Our target is an HU family protein from the Cyanobacteriota/Melainabacteria group, one of the small proteins that bind and compact bacterial DNA. The site is a largely hydrophobic surface built from helices and strands, with charged residues around its edges.

Target sequence: MNRAELISEIAELTGQPKTIVSETISTFLHTITGAISKGEKVTLVGFGTFERRNRQARTGRNPRTLAPLRIPSSRVPAFRAGQELKDIVNGSMRQKAFASQTKSSSKPAVKSAKKTSKASKGRKR

We start from a 64-residue minibinder, two helices joined by a loop: SKKTEIVTLKVMAFLLEEFIDFLKNELDENDYYDEEDRAEIRASIKELQGIVKKLKRRIRELES

The two are predicted to dock like this:
């Protein structure tokens, strides 16, 4: 769980020196933090999006008088999980079982097949 | 590989824990959030903590 253990595991998998991996992780974290501070989005495919979400102005109540009042808009930091992360944490399937899921999920019409615009539209001839 | 899958989940949990800490600091350091915004941020923290717990459980399953 700690950072040093994560660095070691990544270095082993990539064949990179631990020092390079450590610098990459530190730079990555600083880049995400900086982007959020600027109000930019950071989208990590297969994981989710770090962003600041605008809260629209709305009618609320004065906490002392309970009278209606307007609440101005604000920007709230947020993370929005992507579909793959949701499947991992909510499904009963492991990622490994996900690879074999084609038999159980039933809908093979995934657009990534050649049916989209290139190979399958009959031009390949 | 199984090792790559485990490391990926560990990275996801690490990033979410860092973001949870960021949200907690926002609550502690900012007084411009009203009670509704604070409730929303606290709900986000709880949701993220739940995701981290599930990720750590999945990691333990893969390591066993």
């Amino acid at each position: 769980m700690n950072r040093a253990e994560l660095i070691s595991e990544i270095a082993e998998l990539t064949g990179q020196p631990k020092t390079i991996v450590s610098e990459t992780i530190s730079t990555f974290l600083h880049t995400i933090t900086g982007a959020i501070s600027k109000g930019e989005k950071v989208t990590l495919v297969g994981f989710g999006t770090f962003e600041r979400r605008n809260r629209q102005a709305r009618t609320g109540r004065n906490p002392r008088t309970l009278a209606p009042l307007r609440i101005p808009s604000s920007r709230v930091p947020a993370f929005r999980a992507g579909q793959e992360l949701k499947d991992i944490v909510n499904g009963s399937m492991r990622q490994k079982a996900f690879a074999s899921q084609t038999k159980s999920s039933s809908k093979p019409a995934v657009k990534s097949a050649k049916k989209t615009s290139k190979a399958s539209k009959g031009r390949k001839r | 590989s199984k090792k790559t899958e485990i490391v990926t989940l560990k990275v996801m949990a690490f990033l979410l824990e860092e973001f949870i800490d960021f949200l907690k600091n926002e609550l502690d350091e900012n007084d411009y959030y009203d009670e509704e915004d604070r409730a929303e941020i606290r709900a986000s923290i709880k949701e993220l903590q739940g995701i981290v717990k599930k990720l750590k459980r999945r990691i333990r399953e893969l390591e066993s």

The binder's first helix runs past target Leu6, Phe28, Phe47 and Phe50, and its second lies along target Val76, Phe79 and Leu85. Every structure and every effect on binding here is a computational call, based on how a prediction model rates the interface, and nothing is measured. Each design adds mutations to the binder that is the running best at that point.

## Design 1

E5M + R58Q performs about the same in silico as the starting design. Binder Met5 rests against target Gln95 just as glutamate does. Binder Arg58 only grazes target Ile88, and glutamine grazes Ile88 and Gly91. With so little changing at the interface, the start remains the running best.

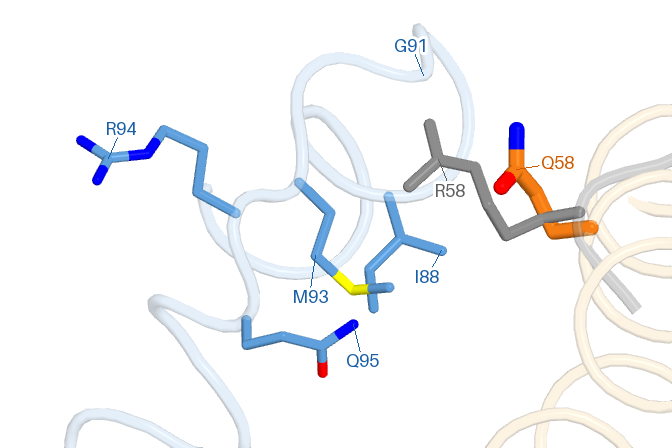
R58Q near target Ile88 and Gly91, with the old side chain gray, the new one orange and target residues blue. The close-ups each come from a single predicted structure, whose polar contacts are dashed; the text goes by what most predictions agree on, which may be fewer bonds.

## Design 2

L16T + I41L underperforms in silico by a wide margin. In the running best, binder Leu16 sits against target Phe47 and Phe79, and binder Ile41 against target Val76. The mutant cannot be placed reliably, so we have no new contacts to read. A small, polar threonine may serve those aromatic rings poorly, though either mutation could be responsible.

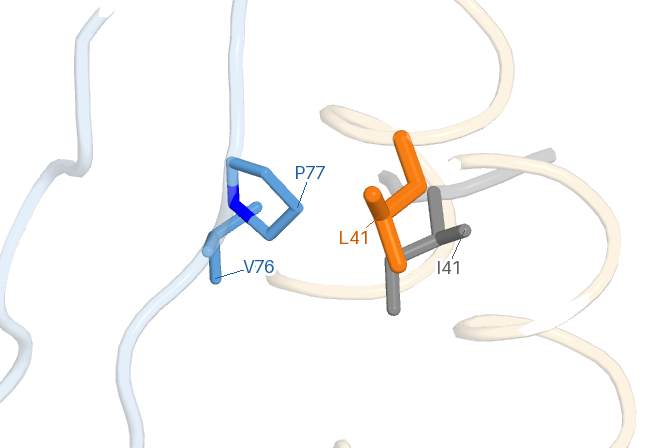
I41L beside target Val76 and Pro77.

## Design 3

F19Q + I51L also underperforms in silico, and its placement is uncertain. Binder Phe19 normally fills a hydrophobic pocket formed by target Ile36, Phe50, Pro77, Ala78 and Phe79, while binder Ile51 meets target Leu85. Trading a buried ring for a polar amide looks the likelier cause. We keep the start.

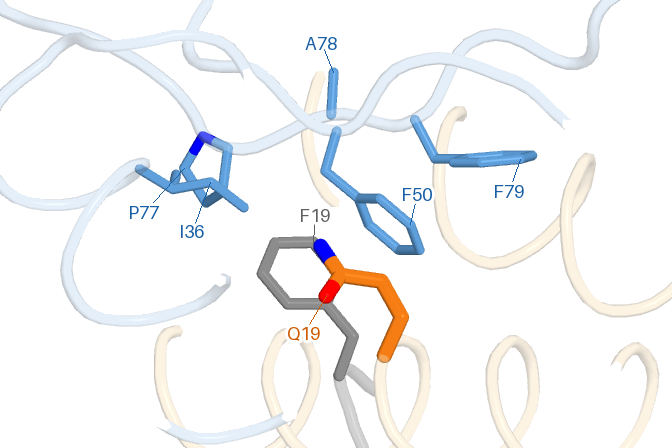
F19Q among target Ile36, Phe50, Pro77, Ala78 and Phe79.

## Design 4

With E5A + E36Q, the prediction hardly moves. Binder Ala5 only just reaches target Gln95, and Gln36 gives up the glutamate's faint contact with target Arg55 and Arg58. Binder Asp34 also loses its salt bridge to target Arg58, and binder Ile51 its contact with target Leu85. These contacts appear dispensable, but there is no gain to keep.

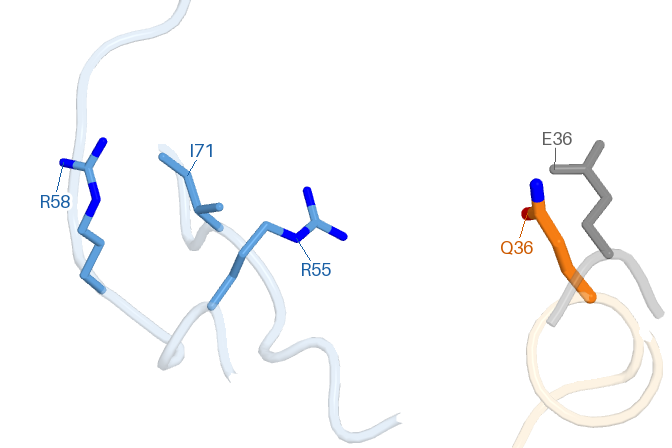
E36Q near target Arg55 and Arg58.

## Design 5

D34E + L62F ties with the running best in silico. In the binder's loop, the longer Glu34 fails to hold the aspartate's salt bridge to target Arg58, and binder position 62 makes no lasting contact with either side chain. Again that salt bridge seems to count for little, perhaps because water competes for exposed charges.

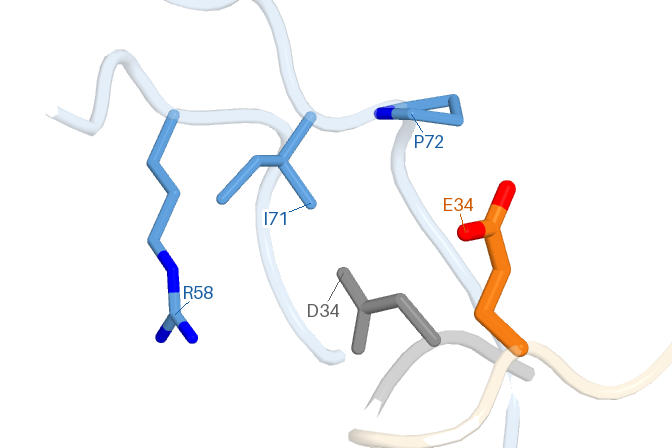
D34E near target Arg58, Ile71 and Pro72.

## Design 6

L15T + F22Y outperforms the start in silico. Binder Thr15 keeps the leucine's contacts with target Phe28 and Phe47 and adds Phe50. Binder Tyr22 stays on target Pro77 and also reaches Thr33. A compact side chain may let the helix settle among the aromatic rings, while tyrosine's hydroxyl may suit a more polar rim. We can't divide the credit, and both mutations enter the new running best.

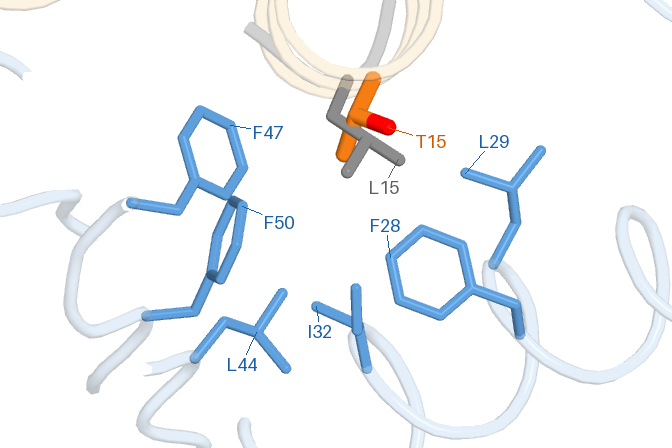
L15T facing target Phe28, Phe47 and Phe50.

## Design 7

For M12E + L16A, the result is severe underperformance in silico. Binder Glu12 still meets target Phe47, but brings a charge where methionine is nonpolar. Binder Ala16 scarcely reaches that ring and loses target Phe79, and binder Leu9 comes off target Ile88. Both mutations plausibly spoil the cover over this hydrophobic patch, so we discard them.

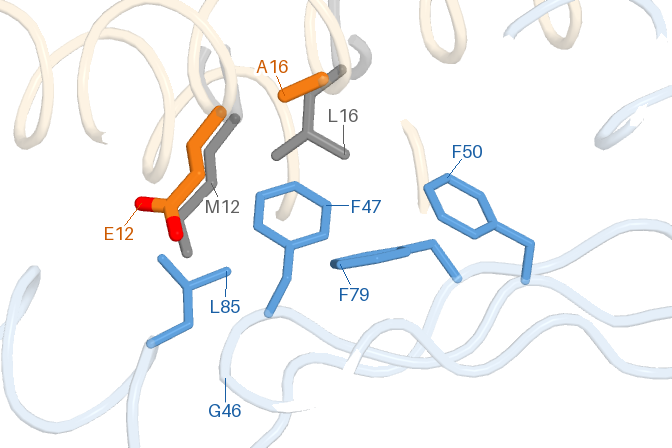
M12E + L16A near target Phe47 and Phe79.

## Design 8

F19W + Y22T heavily underperforms the running best in silico. Binder Trp19 occupies most of the phenylalanine's pocket but loses target Phe79. Binder Thr22 no longer holds target Thr33 or Pro77. The larger ring may fit badly, the short threonine may leave a gap, or both.

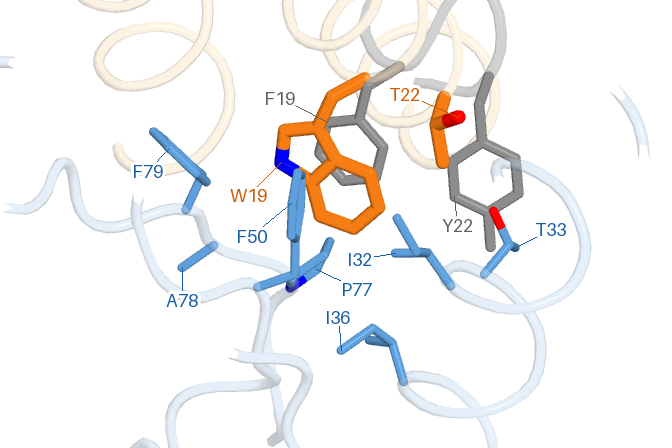
F19W + Y22T with target Thr33, Ile36, Phe50, Pro77 and Phe79.

## Design 9

Next is L16M + E17L, which underperforms in silico. Binder Met16 retains target Phe47 and Phe79, and position 17 just brushes target Met1 before and after. Binder Tyr22 gains a hydrogen bond to target Arg52, while binder Leu9 loses target Ile88. The contacts don't clearly explain the drop, though flexible methionine may fit less snugly than leucine.

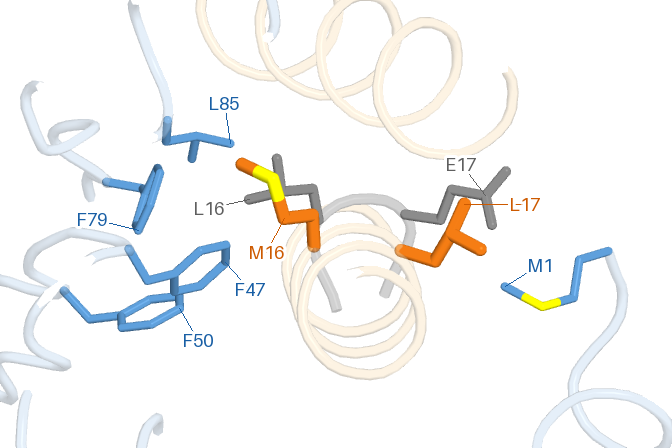
L16M + E17L with target Met1, Phe47 and Phe79.

## Design 10

M12W + Y33A comes out level with the running best in silico. Where binder Met12 touches target Phe47, tryptophan also spreads over Gly46, Glu84, Leu85 and Ile88. Meanwhile, binder Ala33 gives up the tyrosine's hold on target Val76 and Pro77. A gain may be cancelling a loss, or neither may matter much. Neither mutation goes forward.

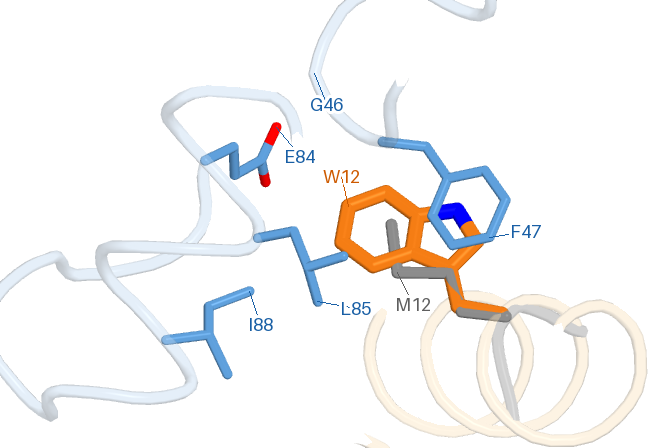
M12W against target Gly46, Phe47, Glu84, Leu85 and Ile88.

## Design 11

F19Y + I41M underperforms sharply in silico. Binder Tyr19 gains a hydrogen bond to the backbone of target Ala78 but loses Pro77, which binder Met41 now touches along with Val76. Notice that a new hydrogen bond need not mean a better design. Burying a hydroxyl may cost more than the bond repays, although the methionine could contribute too.

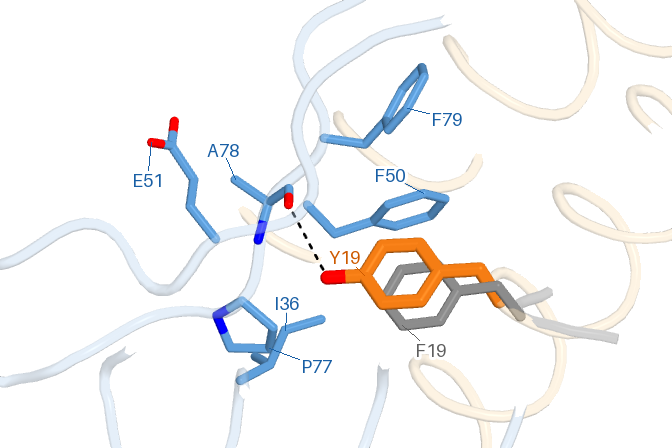
F19Y with target Ile36, Phe50, Pro77, Ala78 and Phe79.

## Design 12

When we try T15L + L48V, the design underperforms in silico. Restoring leucine at binder position 15 removes the contact with target Phe50, and binder Val48 still meets target Phe79, with a shorter side chain. This fits a preference for threonine at 15, but the valine is another possible cause. The running best stands.

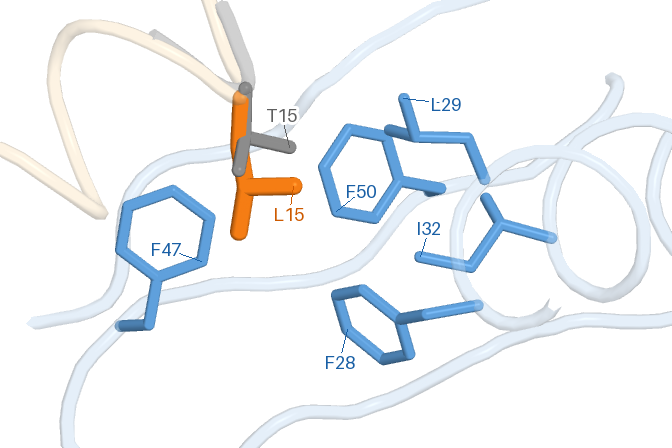
T15L beside target Phe28, Phe47 and Phe50.

## Design 13

I51T + K54R makes no real difference in silico. Binder Thr51 only skims target Leu85 and Val89, where isoleucine sits firmly on Leu85. Binder Arg54 lies on target Val89 as lysine does. Position 51 thus seems fairly tolerant, which points toward F19Q as the trouble in design 3.

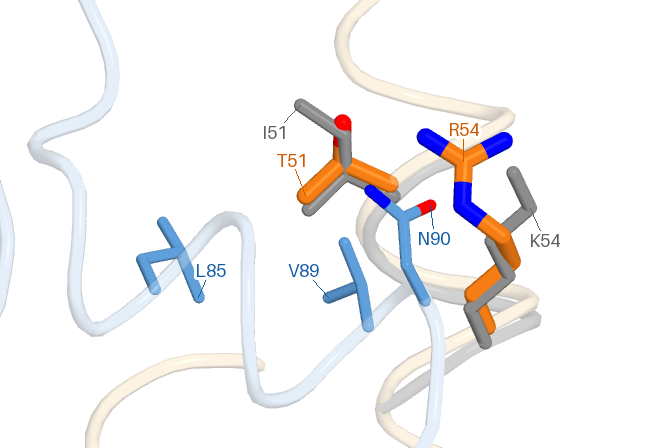
I51T + K54R near target Leu85, Val89 and Asn90.

## Design 14

F19I + I51V underperforms badly in silico, with no dependable placement on the target. Isoleucine is hydrophobic, but its branched shape probably cannot fill the pocket as the flat ring of binder Phe19 does. Valine at binder position 51, which faces target Leu85, is the weaker suspect, since threonine appears tolerated there.

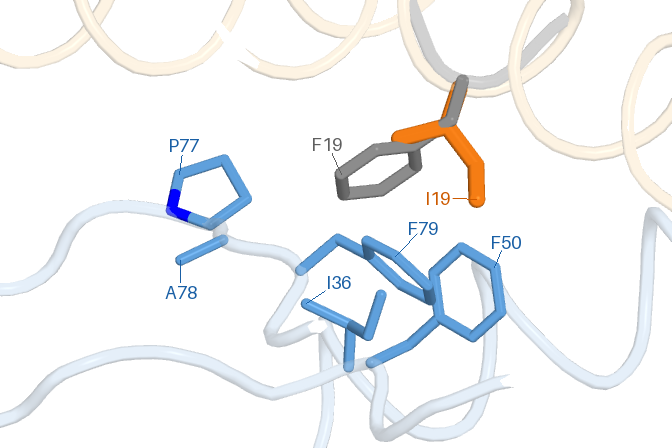
F19I, with the variant laid onto the earlier design's pose, among target Ile36, Phe50, Pro77, Ala78 and Phe79.

## Design 15

D31P + K54G outperforms the running best in silico, and we carry both mutations forward. The contacts don't tell us why. Binder position 31 has no lasting target contact either way, and binder Gly54 keeps only a trace of the lysine's contact with target Val89. Proline may stiffen the loop, or losing lysine may help against a positively charged target, but both ideas are guesses.

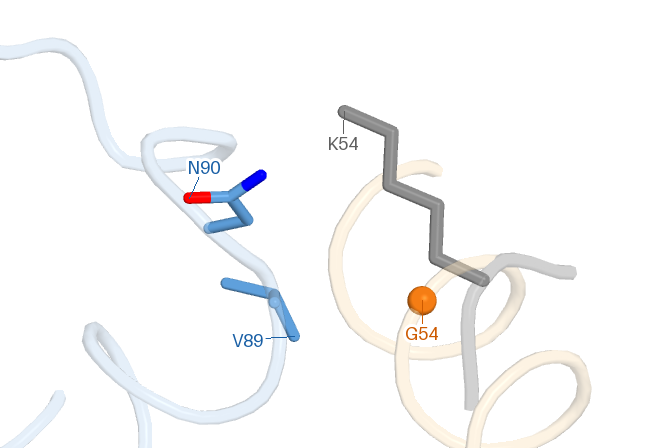
K54G near target Val89 and Asn90.

## Design 16

The pair E40W + S44W strongly underperforms in silico. Binder Trp40 lies against target Arg53 but cannot form the glutamate's salt bridge. Binder Trp44 presses on target Ala78 and Phe79, whereas serine only grazes Arg53. The lost charge pair, crowding by the bulky rings, or both may outweigh the added packing.

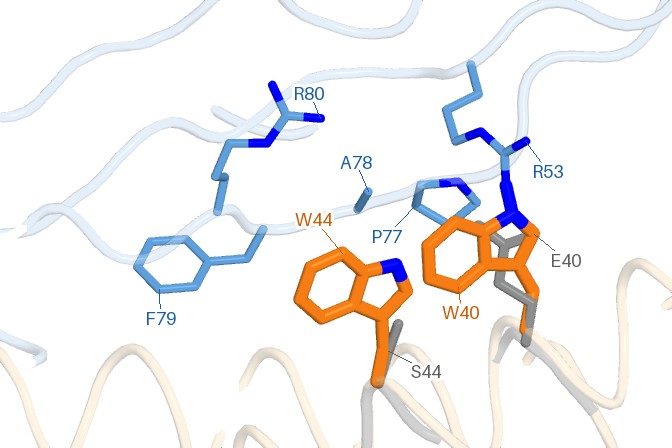
E40W + S44W near target Arg53, Ala78 and Phe79, with the old binder laid onto the new pose.

## Design 17

V11A + S44N outperforms the running best in silico and takes its place. Binder Ala11 keeps target Leu6 while letting go of Ile10. Binder Asn44 meets target Ala78 and hydrogen-bonds to the backbone of Phe79, and binder Glu36 loses a salt bridge to target Arg58. A modest amide pairing with an exposed strand backbone is an appealing explanation, though the alanine may share the credit.

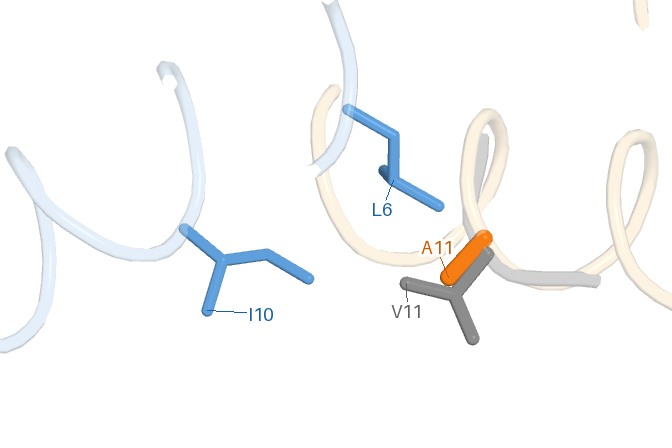
V11A beside target Leu6 and Ile10.

## What this target wants

The overall best is design 17, carrying V11A + L15T + F22Y + D31P + S44N + K54G. It far outperforms the start in silico, and its interface is predicted with confidence.

Final sequence: SKKTEIVTLKAMAFTLEEFIDYLKNELDENPYYDEEDRAEIRANIKELQGIVKGLKRRIRELES

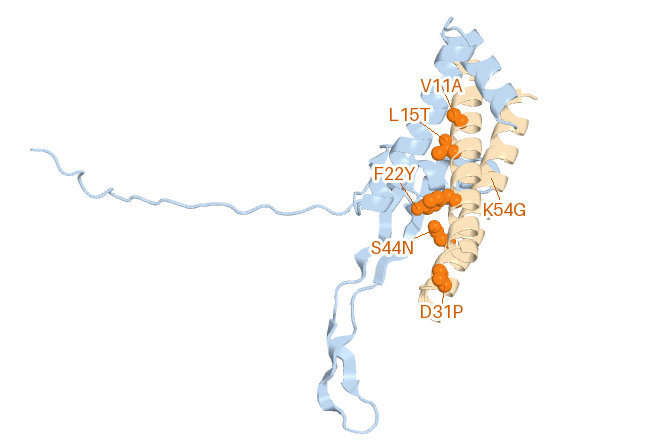
The whole final complex, with the target pale blue, the binder pale orange and side chains that differ from the start as orange spheres.

Mutations always come in pairs here, so each preference is an inference. Above all, the predictions favor a well-fitted hydrophobic center: binder Phe19 in the pocket lined by target Ile36, Phe50, Ala78 and Phe79, and binder Leu16 on target Phe47 and Phe79. Every design that replaces either one underperforms. Binder Met12, Ile41 and Leu48 extend that nonpolar surface, and position 12 appears to have room for a larger ring.

Around this center, the predictions favor small side chains at binder positions 11 and 15, tyrosine at 22 reaching target Thr33, Pro77 and Arg52, and asparagine at 44 bonding to the target backbone. Binder Glu40, paired with target Arg53, looks worth keeping. Pro31 and Gly54 are favored together for unclear reasons, while binder positions 5, 34, 36, 51, 58 and 62 seem forgiving.

The predictions argue against reshaping Phe19, shrinking Leu16, putting a charge against target Phe47, or placing tryptophans at both 40 and 44. On this target, extra contacts appear to help only when the fit at the center is preserved.